The target was a DUF3006 domain-containing protein from Salinarchaeum.

Target sequence: MSLDGRHRAVVDEIDDWSAVLLIENERGDEVIDEVRVDNDDLPTGVEEGAVLTASFEAGDLLHLVFEPAETERRRSEMADRFDRLAERPPGSEGNGDGGDTDEPSDTDP

Starting minibinder sequence: SIKIEKLDLEKRKRRLREAFEKLKSYIKGGDSPLEAVYRIMKEFGISPFSPFLEYLLNLFAKDNN

Computed backbone of the complex, before any changes:
């Protein structure tokens, strides 16, 4: 099925000539295409990690629109995910009910 | 319309699945999740702002609930 409609796109890489875009499905939860475009076709101010809206018609890319608010929101979400990841030591979950974490585990036979 | 070059997304997804399997292996071997993610980022050349890192973390969250 060729792409149609508006899709979230995230800029993966920008070099001197072109940029790689990762095109997401309409739900924004899966990358469904990876494309390269010329830098001249990017909106002004776009950096790696930027969120764009990509408009397709029958597989043809018609427009790229920079989404600065979505870009900021995504950056904040990724930072939050890293902060939460940093707080997860190995095996910490489950200490509540059946937790067998190392607290008084020195049972004598 | 804007000229596009289609890239090999399936090859990229295969590499990301390899990265995910190694991530799980490092955690199973005793790494904290953060340590394992940093090792994978360095090993596979994944930057902190990359959509591929986001994809990897989504796979990890799904596997761990």
């Amino acid at each position: 099925m060729s792409l149609d409609g508006r899709h979230r796109a995230v800029v993966d890489e920008i070099d001197d000539w072109s940029a790689v875009l990762l095109i997401e499905n309409e739900r924004g939860d899966e990358v469904i295409d990876e494309v390269r475009v010329d830098n001249d076709d990017l909106p002004t101010g776009v950096e790696e990690g930027a969120v764009l809206t990509a408009s397709f018609e029958a597989g043809d890319l018609l427009h790229l629109v920079f989404e600065p608010a979505e870009t900021e929101r995504r950056r904040s979400e990724m930072a939050d995910r890293f902060d939460r990841l940093a707080e997860r030591p190995p095996g910490s979950e489950g200490n509540g009910d059946g937790g067998d974490t190392d607290e008084p585990s020195d049972t004598d036979p | 319309s804007i000229k596009i070059e289609k890239l090999d997304l399936e090859k990229r997804k295969r590499r990301l699945r390899e990265a995910f399997e190694k991530l799980k292996s490092y955690i199973k071997g005793g790494d904290s999740p953060l340590e394992a993610v940093y090792r994978i980022m360095k090993e596979f050349g994944i930057s902190p702002f990359s959509p591929f890192l986001e994809y990897l973390l989504n796979l990890f969250a799904k596997d761990n609930n």

All structures and effects described here were computed predictions, and none was confirmed by experiment.

The first variant combined the binder substitutions S1K and G30W and, checked in silico, looked like a downgrade from the starting design. S1 had only grazed target D60, L61 and L62, whereas K1 formed a salt bridge with D60. W30, like the glycine before it, hardly reached target P90, and the backbone hydrogen bond from binder L57 to target R81 disappeared. Neither substitution could be blamed alone, and the starting design remained the reference.

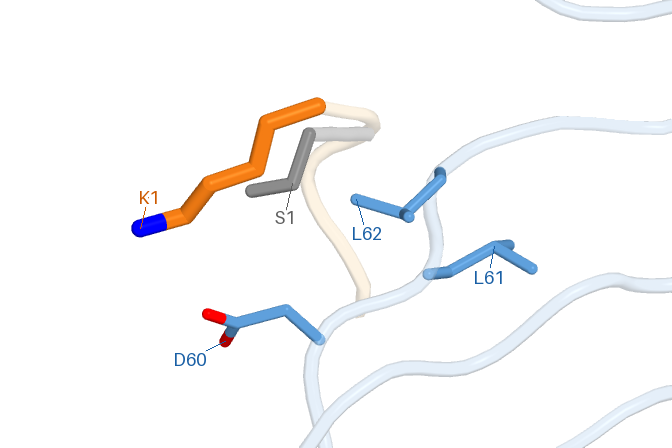
S1K is shown beside target D60, L61 and L62, with the old side chain gray, the new one orange and target residues blue. Throughout, dashed lines are the polar contacts of just the one model drawn; the text follows the consensus of the predictions, so the two can differ.

S32D with F60V was expected to leave binding about as it was. The loop substitution removed a contact with target P90, while the smaller valine in helix 3 gave up marginal contacts with target L85 and R88. These contacts apparently contributed little, and the pair was not retained.

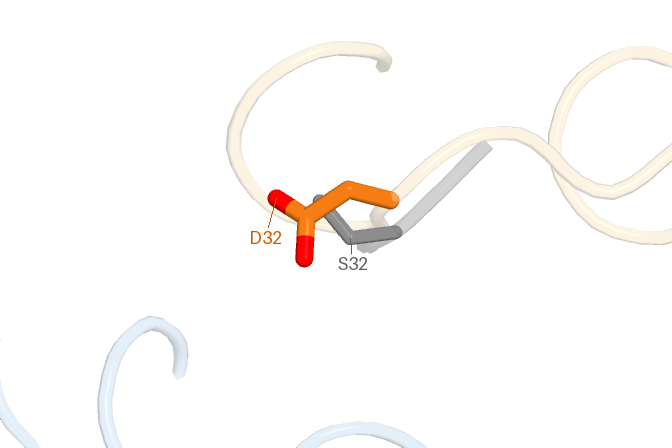
S32D is shown with the old binder laid onto the new pose and no target residue near enough to draw.

Incorporating D8Q and F49Y was predicted to make little difference to affinity. Binder position 8 stayed at the fringe of target E34. F49 had rested against target G49, whereas Y49 only skimmed E48, G49 and R75. Binder Y55 gained a hydrogen bond to target E24, possibly offset by lost packing against target R88 and P90. The reference was unchanged.

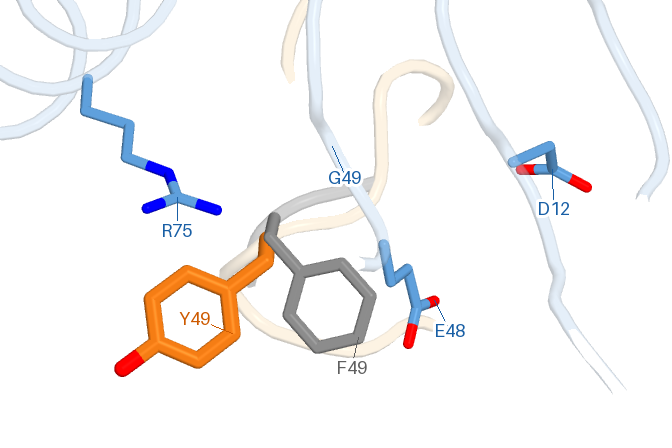
F49Y is shown with target D12, E48, G49 and R75.

In silico, R12H with M41W looked like a large downgrade and was discarded. H12 replaced the arginine's salt bridge to target E34 with a hydrogen bond and packing. In helix 2, M41 had lain against target F82, but W41 found no stable partner, and nearby binder residues lost contact with target L85, R88 and P90. The bulky indole may have disturbed this hydrophobic face, although it was not tested alone.

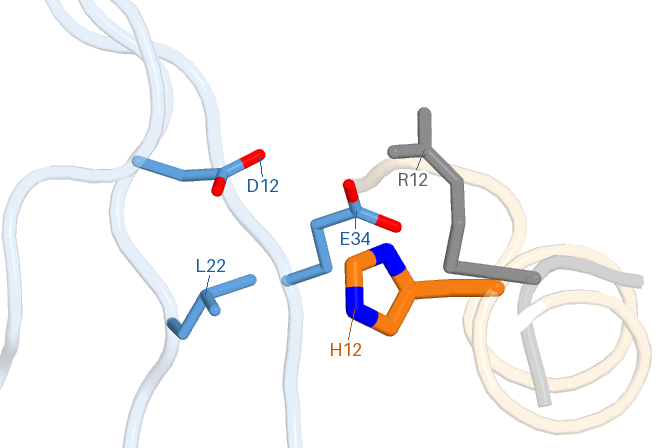
R12H is shown with target D12, L22 and E34.

L34M was expected to leave binding essentially unchanged and was not kept. From helix 2, methionine covered target F82, L85 and A86 just as leucine had, consistent with an exchange between hydrophobic side chains of similar size. Binder Y38 lost contact with target F82 at no evident cost.

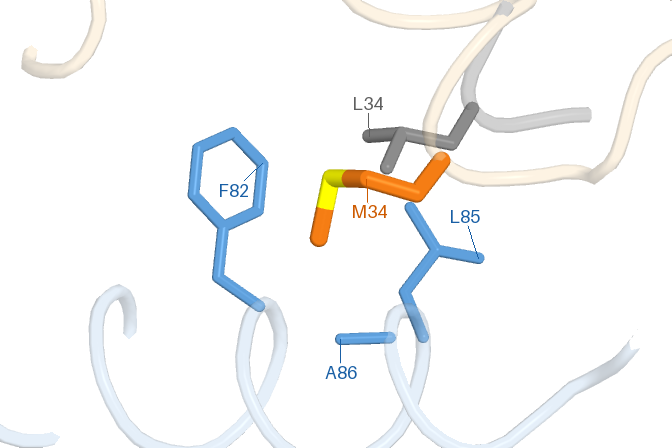
L34M is shown with target F82, L85 and A86.

Incorporating F60Y and A61E in helix 3 was predicted to boost affinity. F60 had only brushed target L85 and R88, whereas Y60 settled against both and hydrogen-bonded to R88. A61 had made no lasting contact, but E61 formed a salt bridge with target R81. A hydroxyl and a carboxylate plausibly suited this arginine-rich stretch, though their contributions could not be separated. This variant became the reference.

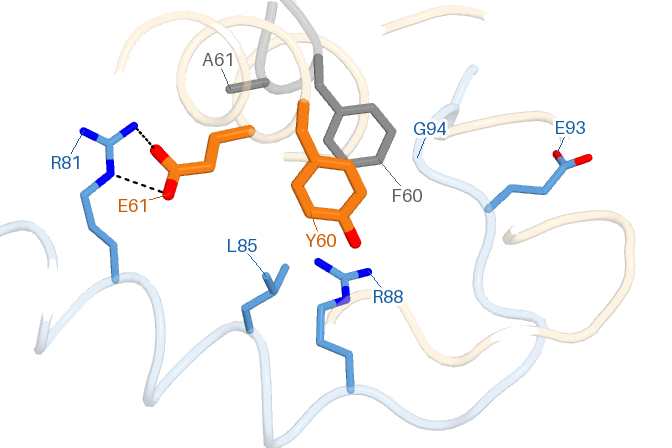
F60Y and A61E are shown with target R81, L85 and R88.

Checked computationally against the new reference, P51E looked like a step down and was rejected. At the start of helix 3, proline had nestled against target V10, D12 and L22. Glutamate gained a salt bridge to target R74 but lay close to the acidic target E24, and binder S50 lost its hydrogen bond to target D12. Repulsion and the cost of placing a charge on a hydrophobic patch probably outweighed the new ion pair.

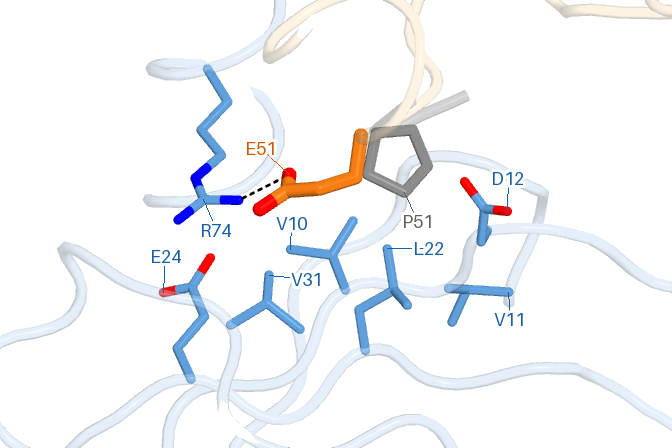
P51E is shown with target V10, D12, L22, E24 and R74.

K6G was expected to have little effect on binding. Removing the lysine from the binder's strand eliminated its packing and salt bridge with target D33, leaving glycine in faint contact with target E34 and V35. That ion pair seemed dispensable, as surface salt bridges often are when water competes for both charges. The reference kept K6.

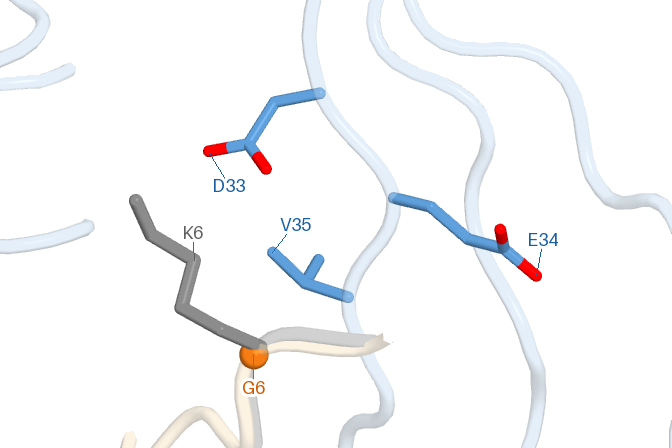
K6G is shown with target D33, E34 and V35.

Introducing I4L was predicted not to alter affinity appreciably. Both isomers reached from the binder's N-terminal loop to target V35 and L61, suggesting that this hydrophobic site was indifferent to where the side chain branched. I4 was retained.

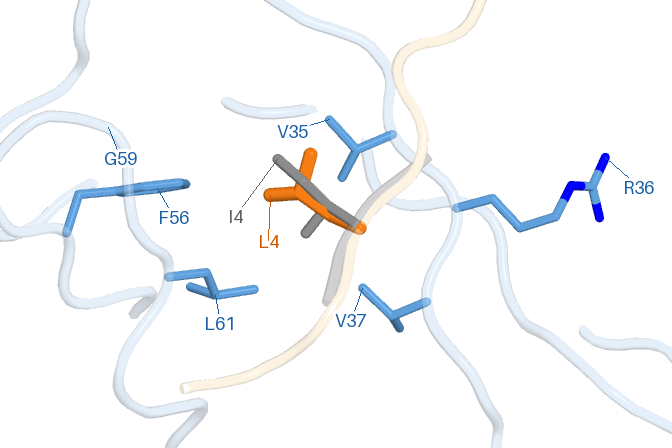
I4L is shown with target V35, V37, F56 and L61.

R12H with D63R looked like a wash in silico and was not adopted. H12 exchanged salt bridges to target D12 and E34 for packing against target L22 and V31. D63R relieved a close approach to the like-charged target D102 without making a lasting contact. The effects may have cancelled, but the tolerance of histidine here pointed tentatively to M41W as the source of the earlier large loss.

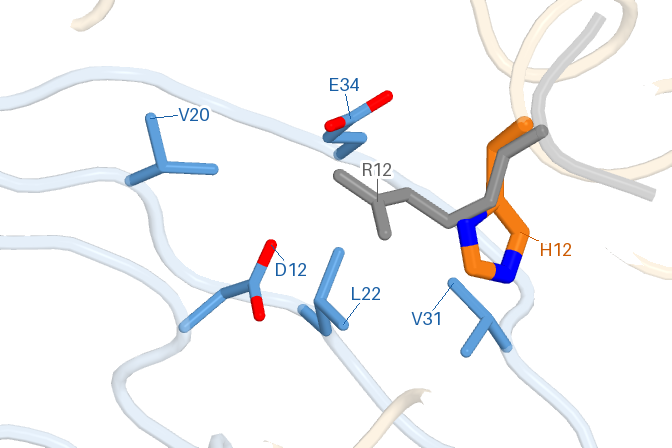
R12H is shown with target D12, V20, L22, V31 and E34.

I2H was expected to leave binding much the same. Isoleucine had spread across target V37, D41 and L61 through L64. Histidine touched only D41 and L61, but added a hydrogen bond to the former and preserved the backbone pairing with the latter. The polar gain may have compensated for the reduced packing, and the reference stood.

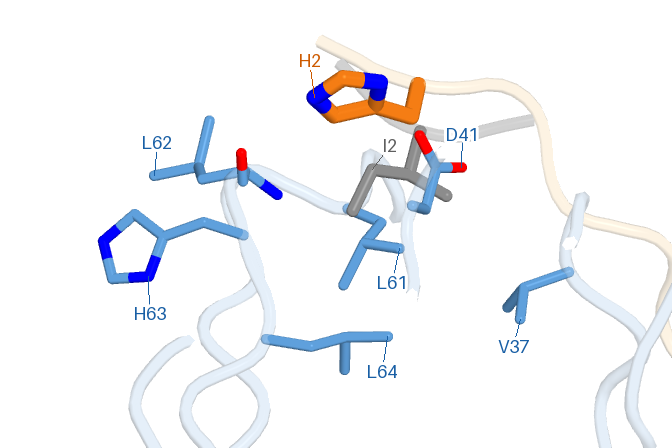
I2H is shown with target V37, D41 and L61 through L64.

Incorporating S1V was predicted to reduce affinity, so serine stayed. Valine leaned on target D60, where serine had been only loosely associated with D60, L61 and L62. The contacts did not explain the loss, although both variants that enlarged the binder's first residue fared worse, hinting at a preference for a small side chain.

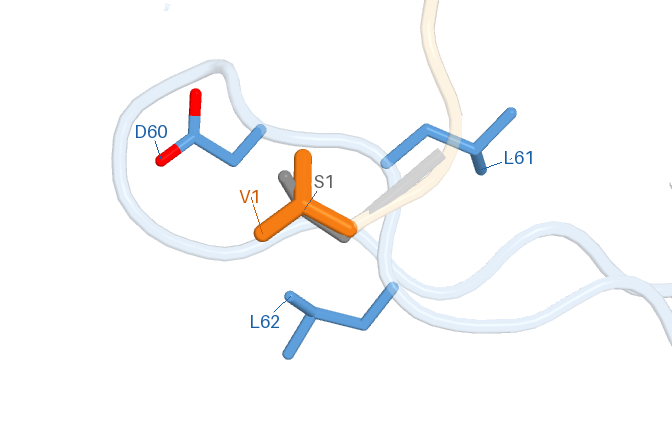
S1V is shown with target D60, L61 and L62.

Evaluated in silico, I2L with L9I looked like an even trade and was not carried forward. L2 kept the backbone hydrogen bond to target L61 but no longer reached target V37, H63 or L64. In helix 1, I9 held target V31, I32 and D33 while losing E34. Both sites appeared to tolerate a reshaped aliphatic side chain.

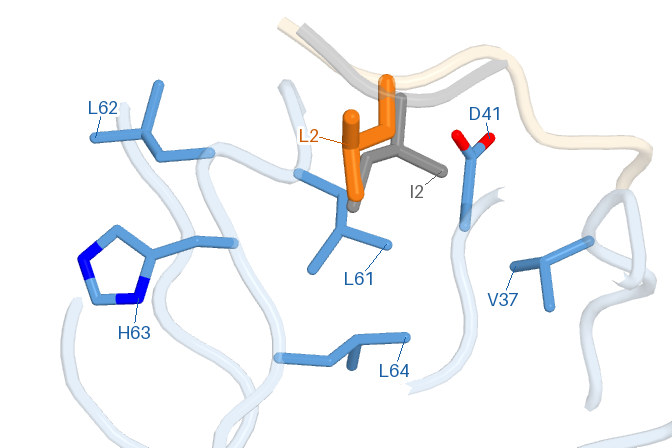
I2L is shown with target V37, D41 and L61 through L64.

L7P was expected to weaken binding and was rejected. In the binder's strand, leucine had contacted target V20 and E34 through R36, and had paired its backbone with that of E34. Proline lost both that hydrogen bond and the V20 contact, while binder L9 withdrew from target I32. Because proline lacks an amide hydrogen and constrains the backbone, disrupted strand pairing was the likely cause.

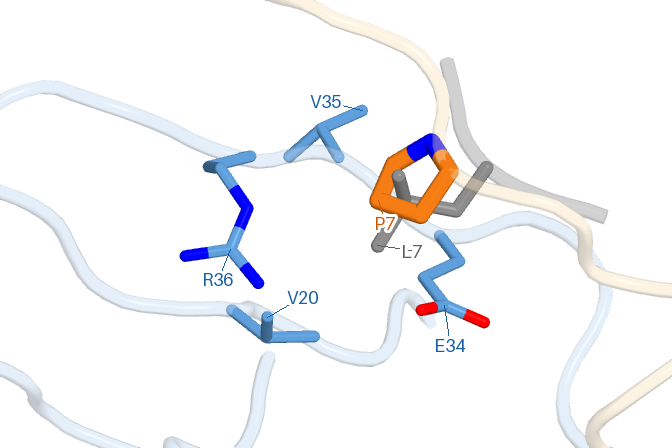
L7P is shown with target V20, E34, V35 and R36.

Introducing L34F and E61D was predicted to lower affinity, and neither was kept. F34 retained the leucine's contact with target A86, but both it and binder Y38 lost contact with target F82. The shorter D61 still formed the salt bridge to target R81. A poorer fit around F82 therefore seemed the likelier explanation, though the substitutions were not separated.

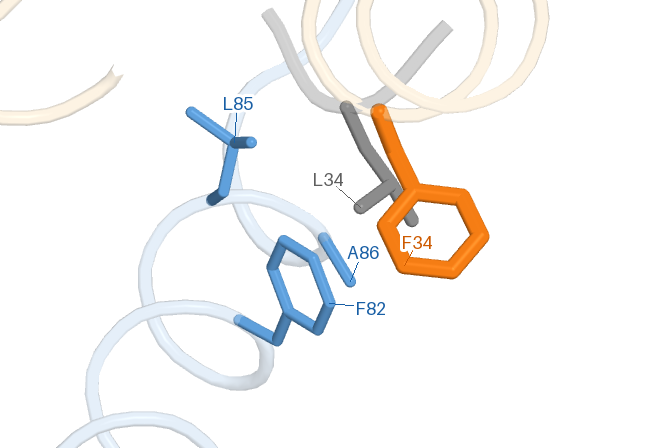
L34F is shown with target F82, L85 and A86.

Checked in silico, E54R looked like an upgrade. The helix 3 glutamate had formed a salt bridge with target R74 and rested on target M78. Arginine instead paired with target E24, hydrogen-bonded to the backbone of target G28 and lay along R74 and M78. These gains apparently outweighed its proximity to the positive charges of target R74 and R81, and the loss of the hydrogen bond from binder S50 to target D12. This variant became the reference.

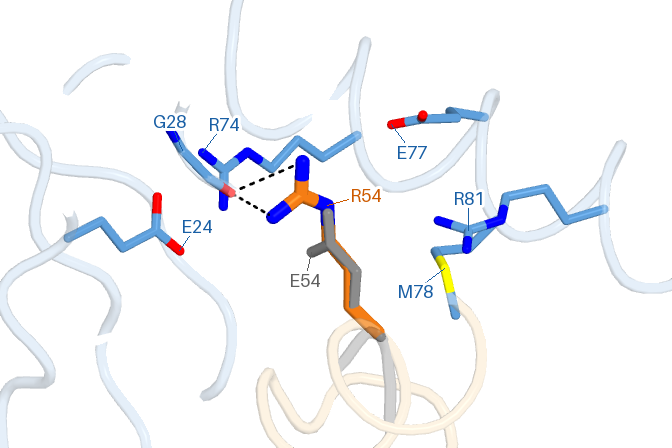
E54R is shown with target E24, G28, R74, M78 and R81.

L7D with R12Y was expected to leave binding near that of the updated reference and was not adopted. D7 lost packing against target V20, V35 and R36 and brought its charge near target E34, yet preserved the backbone hydrogen bond. Y12 gave up the salt bridges to target D12 and E34 but stayed against L22 and E34. The contrast with L7P suggested that the backbone mattered more than the side chain at binder position 7, unless Y12 masked a loss.

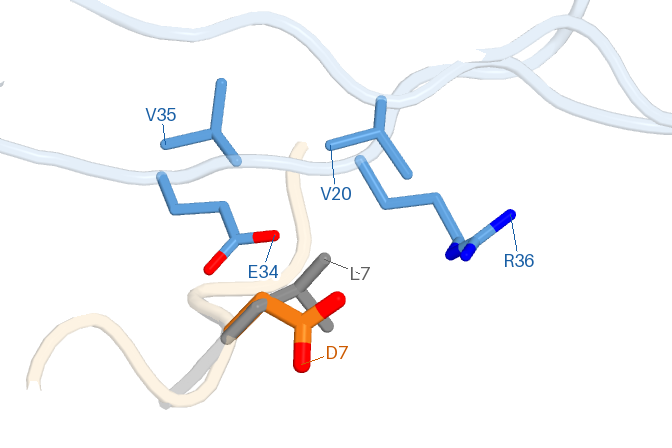
L7D is shown with target V20, E34, V35 and R36.

Incorporating L53I was predicted to leave affinity roughly unaltered. Leucine in helix 3 had spanned target M78 and F82, whereas isoleucine touched only F82. Continued coverage of M78 by other helix 3 residues may have made the loss tolerable. The reference kept L53.

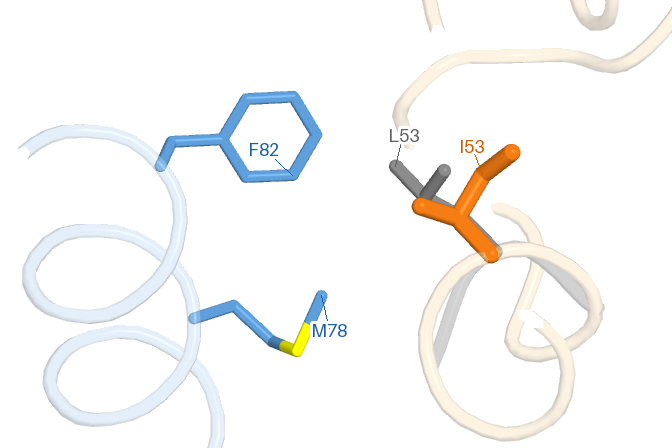
L53I is shown with target M78 and F82.

The best design overall carried E54R, F60Y and A61E, all in helix 3. It was predicted to bind far better than the starting design, and its interface was modelled with confidence.

Final minibinder sequence: SIKIEKLDLEKRKRRLREAFEKLKSYIKGGDSPLEAVYRIMKEFGISPFSPFLRYLLNLYEKDNN

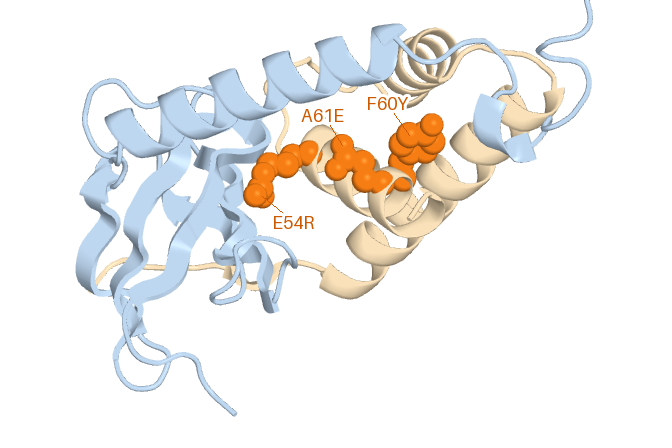
The whole final complex is shown with the target pale blue, the binder pale orange and the side chains that differ from the start as orange spheres.

Taken together, the predictions favored a binder whose N-terminal segment paired with the target backbone, through binder positions 2, 5 and 7 opposite target L61, R36 and E34. Side chains there were fairly permissive: isoleucine, leucine or histidine served at position 2, either isoleucine or leucine at position 4, and even glycine at position 6. Proline at position 7 and larger replacements for S1 were disfavored. The salt bridges of binder K6 and R12 appeared replaceable, although R12 was only changed alongside other residues.

The predictions also favored hydrophobic coverage of target M78, F82 and L85, supplied by binder P33, L34, V37, Y38, M41, L53 and L57. Medium-sized side chains suited the positions tested, with leucine or methionine at 34, methionine at 41 and leucine or isoleucine at 53. Variants carrying a bulky aromatic at 34 or 41 lost contact with target F82 at that position and fared worse, though each included a second substitution. At binder position 51, facing target V10 and L22, proline was preferred to glutamate.

The predicted gains came from polar side chains around this hydrophobic surface: arginine at binder position 54 reaching target E24 and G28, and tyrosine at 60 together with glutamate at 61 engaging target R88 and R81. An added salt bridge did not suffice in itself, as the variants containing S1K and P51E showed. The favored arrangement kept acidic side chains away from target E24 and added complementary groups while preserving both the strand pairing and the packing around target F82.